The starting design is a 114-residue nanobody that sits against helix, strand and loop residues of a bacterial DUF1330 domain-containing protein, touching it with all three complementarity-determining regions (CDRs). Nothing here rests on experiment: both the structures and the binding outcomes are computed.

Target sequence: MAVYLIADVKVTDDAWISDYATNVHDIVHNHGGKYLSRSGNITTIEGEELGTTLLALLEFPSAEAVQAFVNDPAYAKYRQARQAGSISRFHIIDDTDAAGTIPYLPKG

Starting nanobody: DVQLQESGGGLVQAGGSLRLSCAASGSIKRLFGTGWWRQAPGKEREFVARIAVDGKIELADSVKGRFTISIDSAENTLALQMNRLKPEDTAVYYCFALYFSEYWGQGTQVTVSS

Folding the sequences together gives this model.
């Protein structure tokens, strides 16, 4: 079972990015998470552009692990810097198939 | 990675003009910010001009009205047009780019004689 964290980050001030990018992935790893992607190379192939700067896709073992990461004191200064310097939208989705027709996914 | 190479520096008389160029290369298609900083002998590196991630142009007060920053997408270069140069503009000028890491060029010397 896995959960995915989708991070949509529209940068409004860039001073925090280098320090965040250097350090936060280790904190994610300490909570059993890993980055699947972290990129500014966004291509819109259908519909309106997202109007954002970068996307990150992360995998965690549970929603509890995501919450533990978000609340980790070691992450707090990086979270605050990102929040001050961006319009961020963080969302979790599970690994299920709501329609129940994909054979390799659990029904959800 | 991003690789930066400056050109266009040199010696010019006060009141003259120079155009600096910075070629960016590498696998990254979109930078989060790019600009110019300078360092005079015995001083700390100081901000000159940048194009922020949202396209806004910012200039240091000391160069407003004299310097113009732009991107030439056809040549994939960042440019700094410096007009009405003063002796206090004498410095090594560094091209700067930000993605998830900070990238700096090697610097190009600008010397403005009185």
């Amino acid at each position: 079972m896995a959960v995915y964290l989708i991070a949509d980050v529209k940068v409004t001030d860039d001073a925090w990015i280098s320090d965040y990018a250097t350090n936060v992935h280790d904190i994610v790893h300490n909570h059993g998470g890993k980055y699947l992607s972290r990129s500014g190379n966004i291509t819109t192939i259908e519909g309106e552009e997202l109007g954002t700067t970068l996307l990150a896709l992360l995998e965690f073992p549970s929603a509890e692990a995501v919450q533990a990461f978000v609340n980790d004191p070691a992450y707090a200064k990086y979270r605050q810097a990102r929040q001050a310097g961006s319009i961020s939208r963080f969302h979790i989705i599970d690994d299920t198939d709501a329609a129940g027709t994909i054979p390799y996914l659990p029904k959800g | 990675d991003v690789q930066l190479q400056e050109s266009g520096g040199g010696l010019v008389q006060a009141g003259g003009s120079l155009r600096l160029s910075c070629a960016a290369s590498g696998s990254i298609k979109r930078l989060f910010g790019t600009g110019w900083w300078r360092q005079a002998p015995g001083k700390e590196r100081e901000f000159v001009a940048r194009i922020a991630v949202d396209g806004k142009i910012e200039l240091a007060d000391s160069v407003k009205g004299r310097f113009t920053i732009s991107i030439d997408s056809a040549e994939n270069t960042l440019a700094l047009q410096m007009n009405r140069l003063k002796p206090e503009d004498t410095a090594v000028y560094y091209c700067f780019a930000l993605y998830f890491s900070e990238y700096w060029g090697q610097g190009t010397q600008v010397t403005v004689s009185s």

Numbering runs sequentially along each chain rather than following an antibody scheme. The binder's Phe32 (CDR1) and Phe100 (CDR3) cover a partly hydrophobic surface that includes the target's Ile17, Ala21 and Leu54, while binder Tyr99 hydrogen-bonds to the backbone of target Gly40. Nearby, binder Arg50 and Leu98 meet target Asp14, and binder Val53 rests on target Val11. Each candidate is compared with its parent, the best design up to that point.

The first candidate changes glycine 33 to alanine in CDR1, where the glycine grazes the target's Asp14. Owing to this edit, the modelled complex strengthens, and the candidate becomes the parent. Alanine makes the same faint contact, so the gain may come from a stiffer backbone beside Phe32.

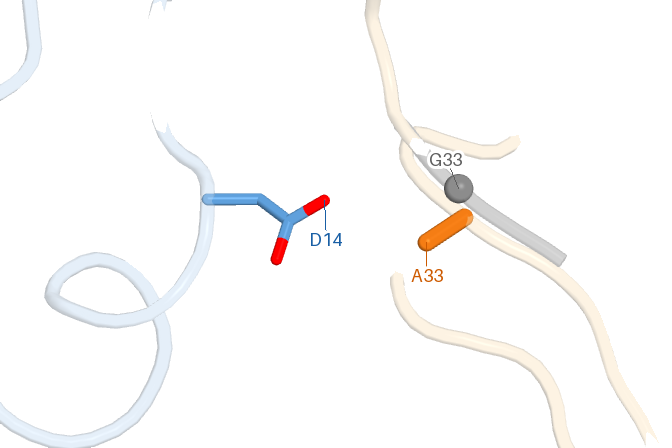
Glycine 33 to alanine near target Asp14, with the old residue in gray, the new one in orange and the target's residues in blue. Here and below, any dashes link polar atoms that lie close in one sampled model; the discussion ignores those that don't recur across predictions.

Phenylalanine 32 to isoleucine replaces a ring that lies against the target's Ile17, Gly40, Thr53 and Leu54. By the model's reckoning, this variant binds more weakly than the parent. Isoleucine keeps only Ile17 and Thr53, and binder Tyr99 trades its Gly40 contacts for a hydrogen bond to target Asn41. The smaller side chain probably cannot span the surface, and new contacts elsewhere do not compensate.

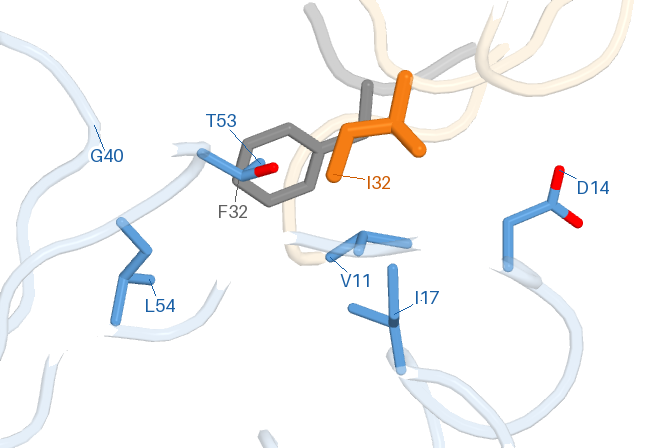
Phenylalanine 32 to isoleucine, with target Ile17, Gly40, Thr53 and Leu54.

The next candidate combines arginine 30 to serine, valine 53 to tryptophan and phenylalanine 100 to histidine. On the target, the arginine skims Gly40, Asn41, Thr52 and Thr53, the valine meets Val11, and the phenylalanine covers Ala21, Arg38, Ser39 and Leu54. In terms of predicted binding, this is a large step backward. No reliable pose emerges. Crowding at position 53 or a more polar ring at 100 could be responsible, but the edits cannot be separated.

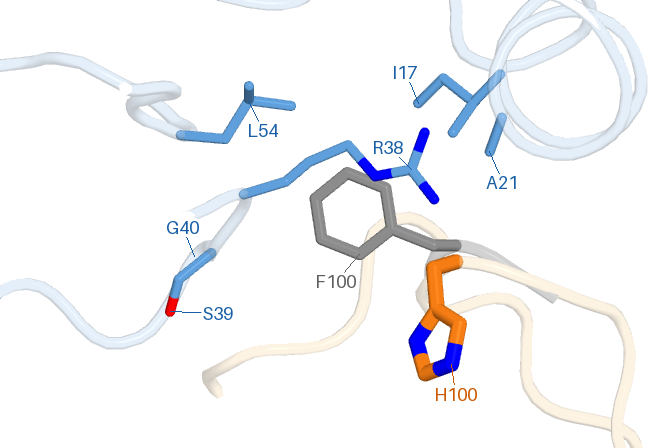
Phenylalanine 100 to histidine, laid onto the parent's pose, with target Ala21, Arg38, Ser39 and Leu54.

Another candidate makes three edits: phenylalanine 32 to tryptophan, alanine 52 to tyrosine and tyrosine 99 to phenylalanine. The original residues respectively cover the patch around target Ile17, brush Asp14 and bond to Gly40. Together the edits hurt computed binding badly, leaving the nanobody without a dependable placement. Two side chains grow and a hydroxyl disappears, and any of these changes might contribute.

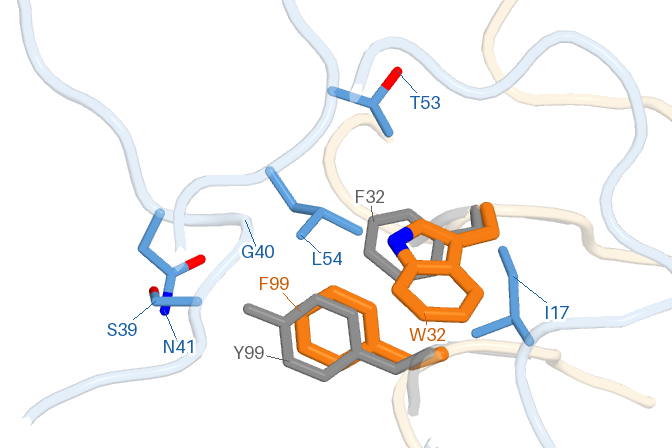
Phenylalanine 32 to tryptophan and tyrosine 99 to phenylalanine, laid onto the parent's pose, with target Ile17, Gly40, Thr53 and Leu54.

Tyrosine 99 to glutamate alters the CDR3 residue that both rests on and hydrogen-bonds to target Gly40. The variant is expected to bind less strongly than the parent. Glutamate only grazes target Ile17, and binder Phe100 loses Ser39 and Leu54, although Phe32 gains Val11. A flexible, charged side chain seems a poor substitute for a flat ring against this loop.

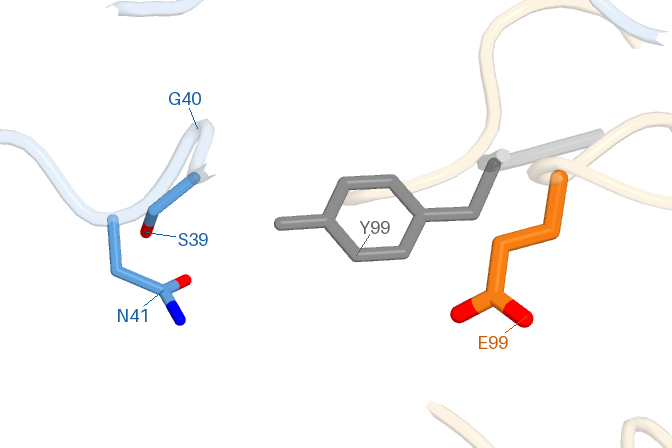
Tyrosine 99 to glutamate, with target Ser39, Gly40 and Asn41.

Serine 101 to leucine enlarges a CDR3 residue in light contact with target Ser18. With this edit the predicted complex strengthens, and the leucine is carried forward. It lightly touches Ser18, Ala21 and Thr22 along the target's helix, while binder Leu98 gains Ile17 and Glu102 gains Ser18. The longer, nonpolar side chain may help seat CDR3 against that helix.

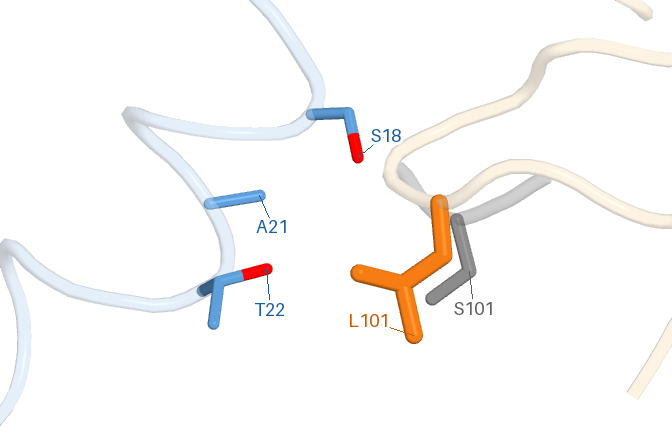
Serine 101 to leucine, with target Ser18, Ala21 and Thr22.

The following candidate joins arginine 30 to tyrosine, phenylalanine 32 to isoleucine and tyrosine 99 to arginine. In the parent, these residues respectively brush target Asn41, cover Ile17, Thr53 and Leu54, and bond to Gly40. The model rates the variant a weaker binder. Tyr30 skims Gly40 and Arg99 hydrogen-bonds to Asn41, but Ile32 misses Leu54, and binder Phe100 loses Ala21, Arg38 and Ser39. The aromatic residues may support one another, though no single edit can be blamed.

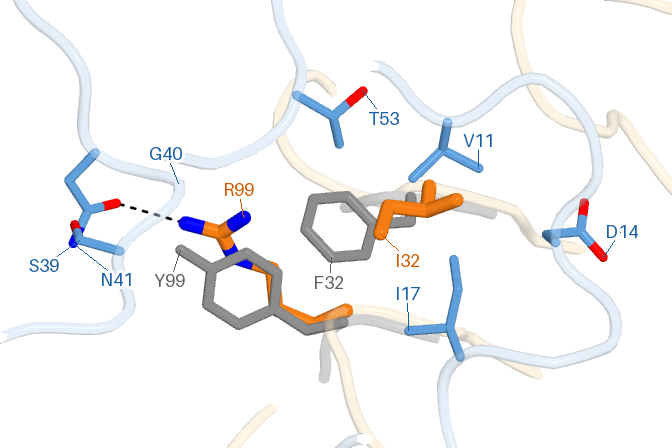
Phenylalanine 32 to isoleucine and tyrosine 99 to arginine, with target Ile17, Gly40, Asn41 and Thr53.

In CDR3, tyrosine 99 to tryptophan, phenylalanine 100 to aspartate and glutamate 102 to aspartate come together. The old residues engage, in turn, target Gly40, the surface around Ala21 and Leu54, and Ser18. For predicted binding, this is a major setback, and the model cannot place the variant with confidence. A charge on that partly nonpolar surface is one plausible cause among the three edits.

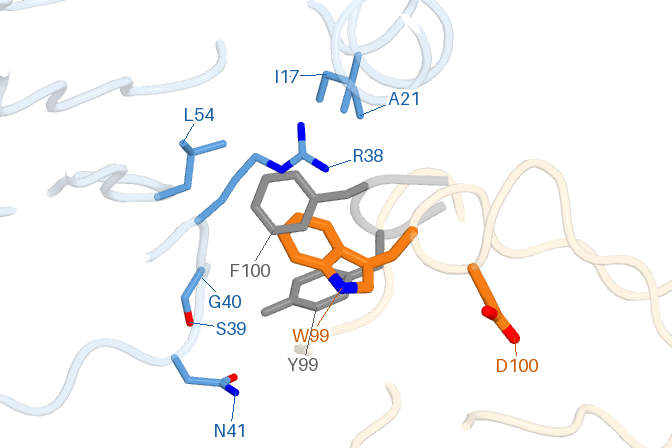
Phenylalanine 100 to aspartate and tyrosine 99 to tryptophan, laid onto the parent's pose, with target Ala21, Arg38, Gly40 and Leu54.

Arginine 50 to lysine changes the CDR2 residue that forms a salt bridge with target Asp14. The edit neither helps nor hurts computed binding appreciably, and the parent stays. Lysine keeps the bridge, suggesting that either positive side chain serves here.

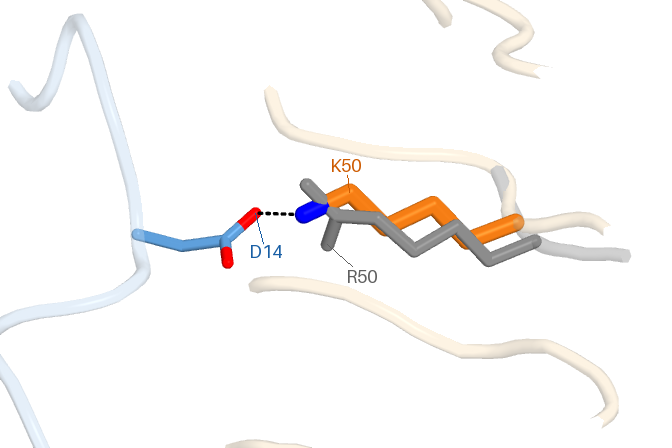
Arginine 50 to lysine, with target Asp14.

Phenylalanine 32 to isoleucine recurs alone, now in the Leu101 parent, where the ring contacts target Ile17, Thr53 and Leu54. The variant is predicted to bind less strongly. Leu54 is lost again, binder Tyr99 releases Gly40, and Phe100 leaves Ala21. These repeated losses suggest that Phe32 also helps position CDR3.

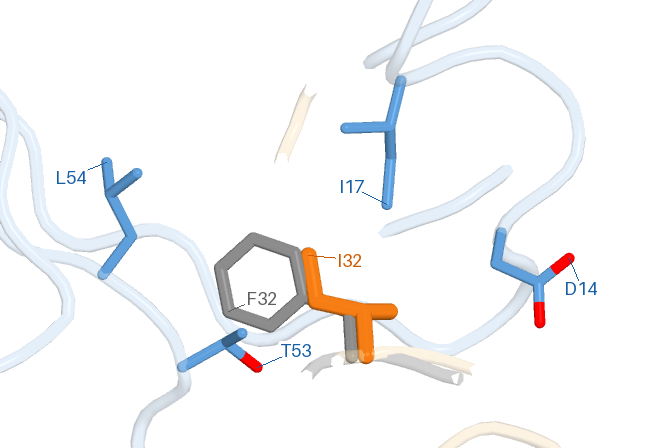
Phenylalanine 32 to isoleucine, with target Ile17, Thr53 and Leu54.

Valine 53 to alanine shortens the CDR2 side chain resting on target Val11. Owing to this edit, the modelled complex weakens sharply. Alanine holds no persistent contact with the target, and binder Leu98 loses Ile17. The valine pair probably forms a small hydrophobic anchor for this side of the interface.

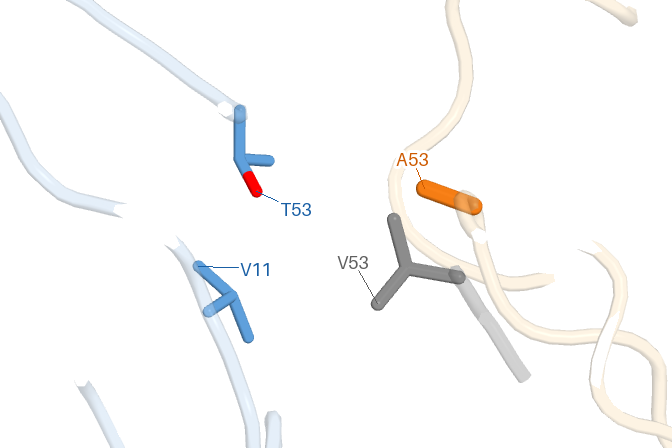
Valine 53 to alanine, with target Val11 and Thr53.

Leucine 101 to isoleucine moves the branch point of a side chain that skims target Ser18, Ala21 and Thr22. By the model's reckoning, this makes a weaker binder than the parent. Isoleucine still brushes Ser18 and Thr22 but misses Ala21. Serine also misses it, so leucine's shape may matter more than nonpolar character alone.

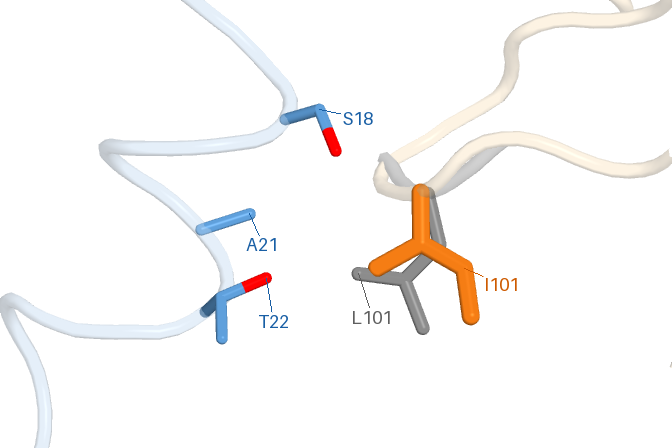
Leucine 101 to isoleucine, with target Ser18, Ala21 and Thr22.

Valine 53 to tyrosine puts a large ring at the contact with target Val11. In predicted binding, this is a step backward. Tyrosine touches more of the target, from Val11 through Asp14, and hydrogen-bonds to the backbone of Thr12, yet binder Leu98 loses Ile17, as it does with alanine. Valine's size may be what lets CDR2 and CDR3 settle together.

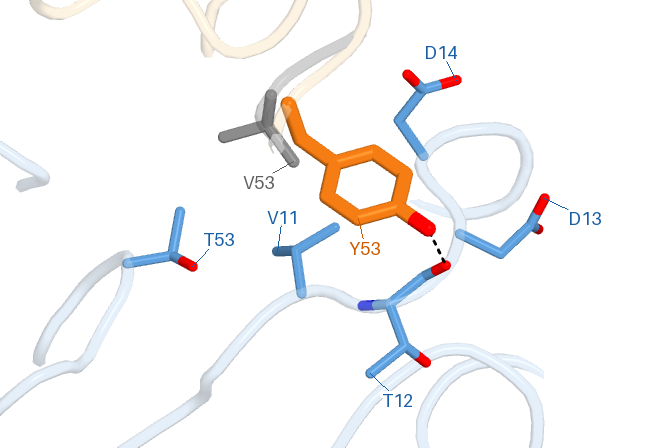
Valine 53 to tyrosine, with target Val11, Thr12, Asp13 and Asp14.

Alanine 33 to isoleucine, arginine 50 to glycine and leucine 98 to glutamine replace three neighbors of target Asp14. The alanine grazes it, the arginine pairs with its charge, and the leucine lies against both it and Ile17. The combination severely hurts computed binding and yields no trustworthy pose. Removing the salt bridge, adding bulk and making position 98 polar are all possible causes.

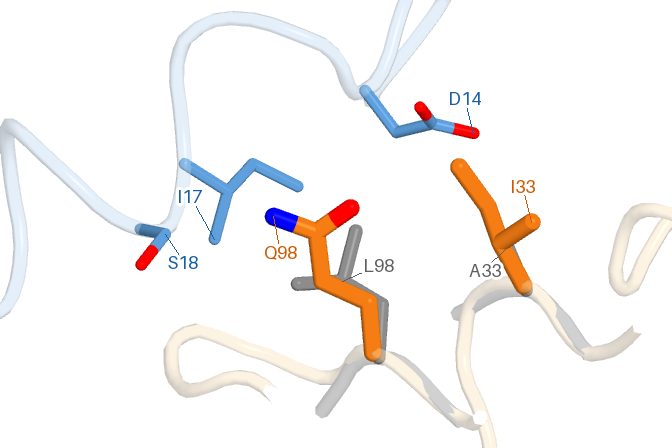
Leucine 98 to glutamine and alanine 33 to isoleucine, laid onto the parent's pose, with target Asp14, Ile17 and Ser18.

A further candidate combines lysine 29 to serine, arginine 50 to lysine and glycine 55 to asparagine. Of the original residues, only the arginine steadily contacts the target, through Asp14. The variant is expected to bind more strongly than the parent, and all three edits are kept. Lys50 preserves the salt bridge, while Ser29 and Asn55 make no lasting contact. The lysine edit alone was about neutral, which points to the other two or to the combination, but the contacts do not explain the gain.

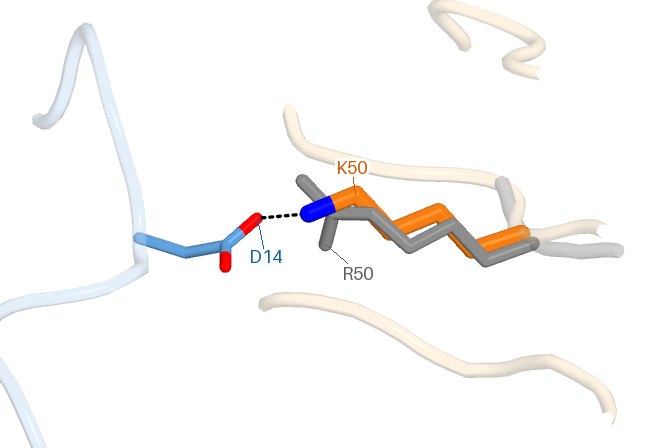
Arginine 50 to lysine, with target Asp14.

Tyrosine 99 to arginine, now on its own, replaces the ring bonded to the backbone of target Gly40. With this edit the modelled complex weakens greatly. Arginine only brushes target Ile17 and Asn41, and binder Val53 picks up Thr12. Glutamate also loses Gly40, so the likely problem is the missing ring and hydrogen bond rather than the sign of the charge.

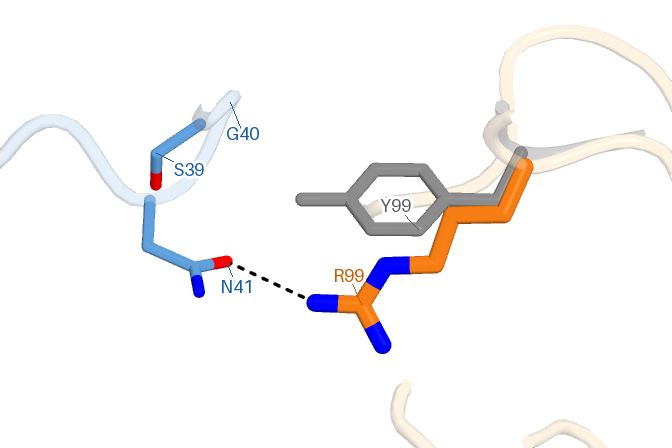
Tyrosine 99 to arginine, with target Ser39, Gly40 and Asn41.

Alanine 33 to glycine restores the starting residue at a position that lightly touches target Asp14. The model judges this variant a weaker binder than the parent. The faint contact is unchanged, again consistent with alanine steadying CDR1.

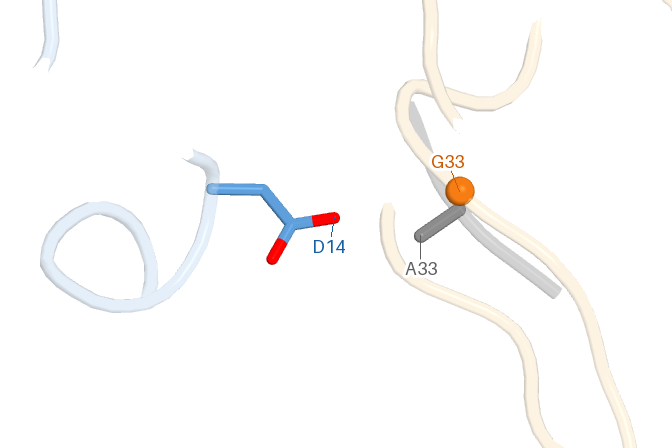
Alanine 33 to glycine, with target Asp14.

Phenylalanine 100 to valine shrinks the side chain covering target Ala21, Arg38, Ser39 and Leu54. For predicted binding, this is a loss relative to the parent. Valine only skims Ile17, Ser18, Ala21, Arg38 and Leu54, although binder Phe32 gains Gly40. It is apparently too small to fill the space between the target's helix and strands.

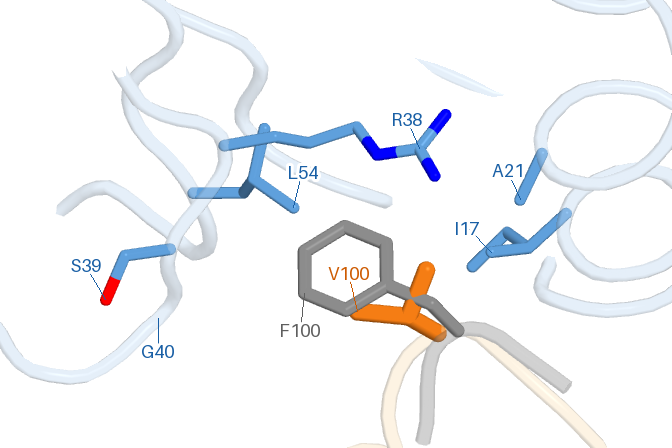
Phenylalanine 100 to valine, with target Ile17, Ala21, Arg38, Ser39 and Leu54.

The best design overall carries Ser29, Ala33, Lys50, Asn55 and Leu101. It is predicted to bind far better than the start, with moderate confidence in the modelled interface. It retains the main starting contacts and adds binder Leu98 against Ile17, Glu102 against Ser18 and a hydrogen bond from Arg30 to Asn41.

Final nanobody: DVQLQESGGGLVQAGGSLRLSCAASGSISRLFATGWWRQAPGKEREFVAKIAVDNKIELADSVKGRFTISIDSAENTLALQMNRLKPEDTAVYYCFALYFLEYWGQGTQVTVSS

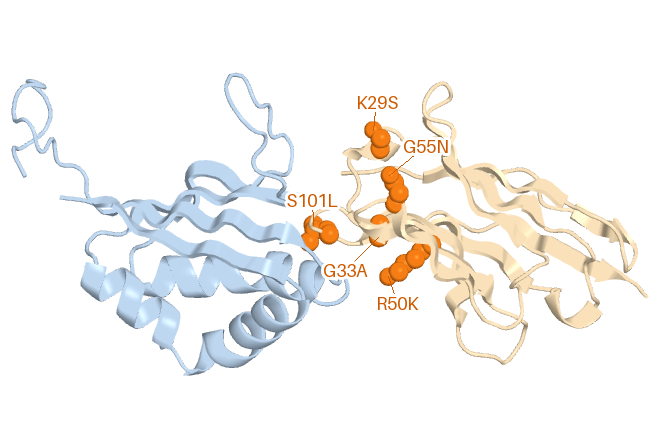
The final complex, with the target in pale blue, the binder in pale orange and the side chains that differ from the start as orange spheres.

Against this target, the predictions favor phenylalanines at binder positions 32 and 100 to cover the surface around Ile17, Ala21 and Leu54, and a tyrosine at 99 to engage the Gly40 backbone. They favor valine at 53 against Val11 and accept either lysine or arginine at 50 opposite Asp14. Leu98 supports the interface, though it is never varied alone. At the margins, alanine is preferred to glycine at 33, and leucine to serine or isoleucine at 101, while Ser29 and Asn55 are supported only together with Lys50. The predictions argue against smaller aliphatic replacements for either phenylalanine, a charge at 99, and shrinking position 53 or giving it a bulky ring, even one that adds contacts.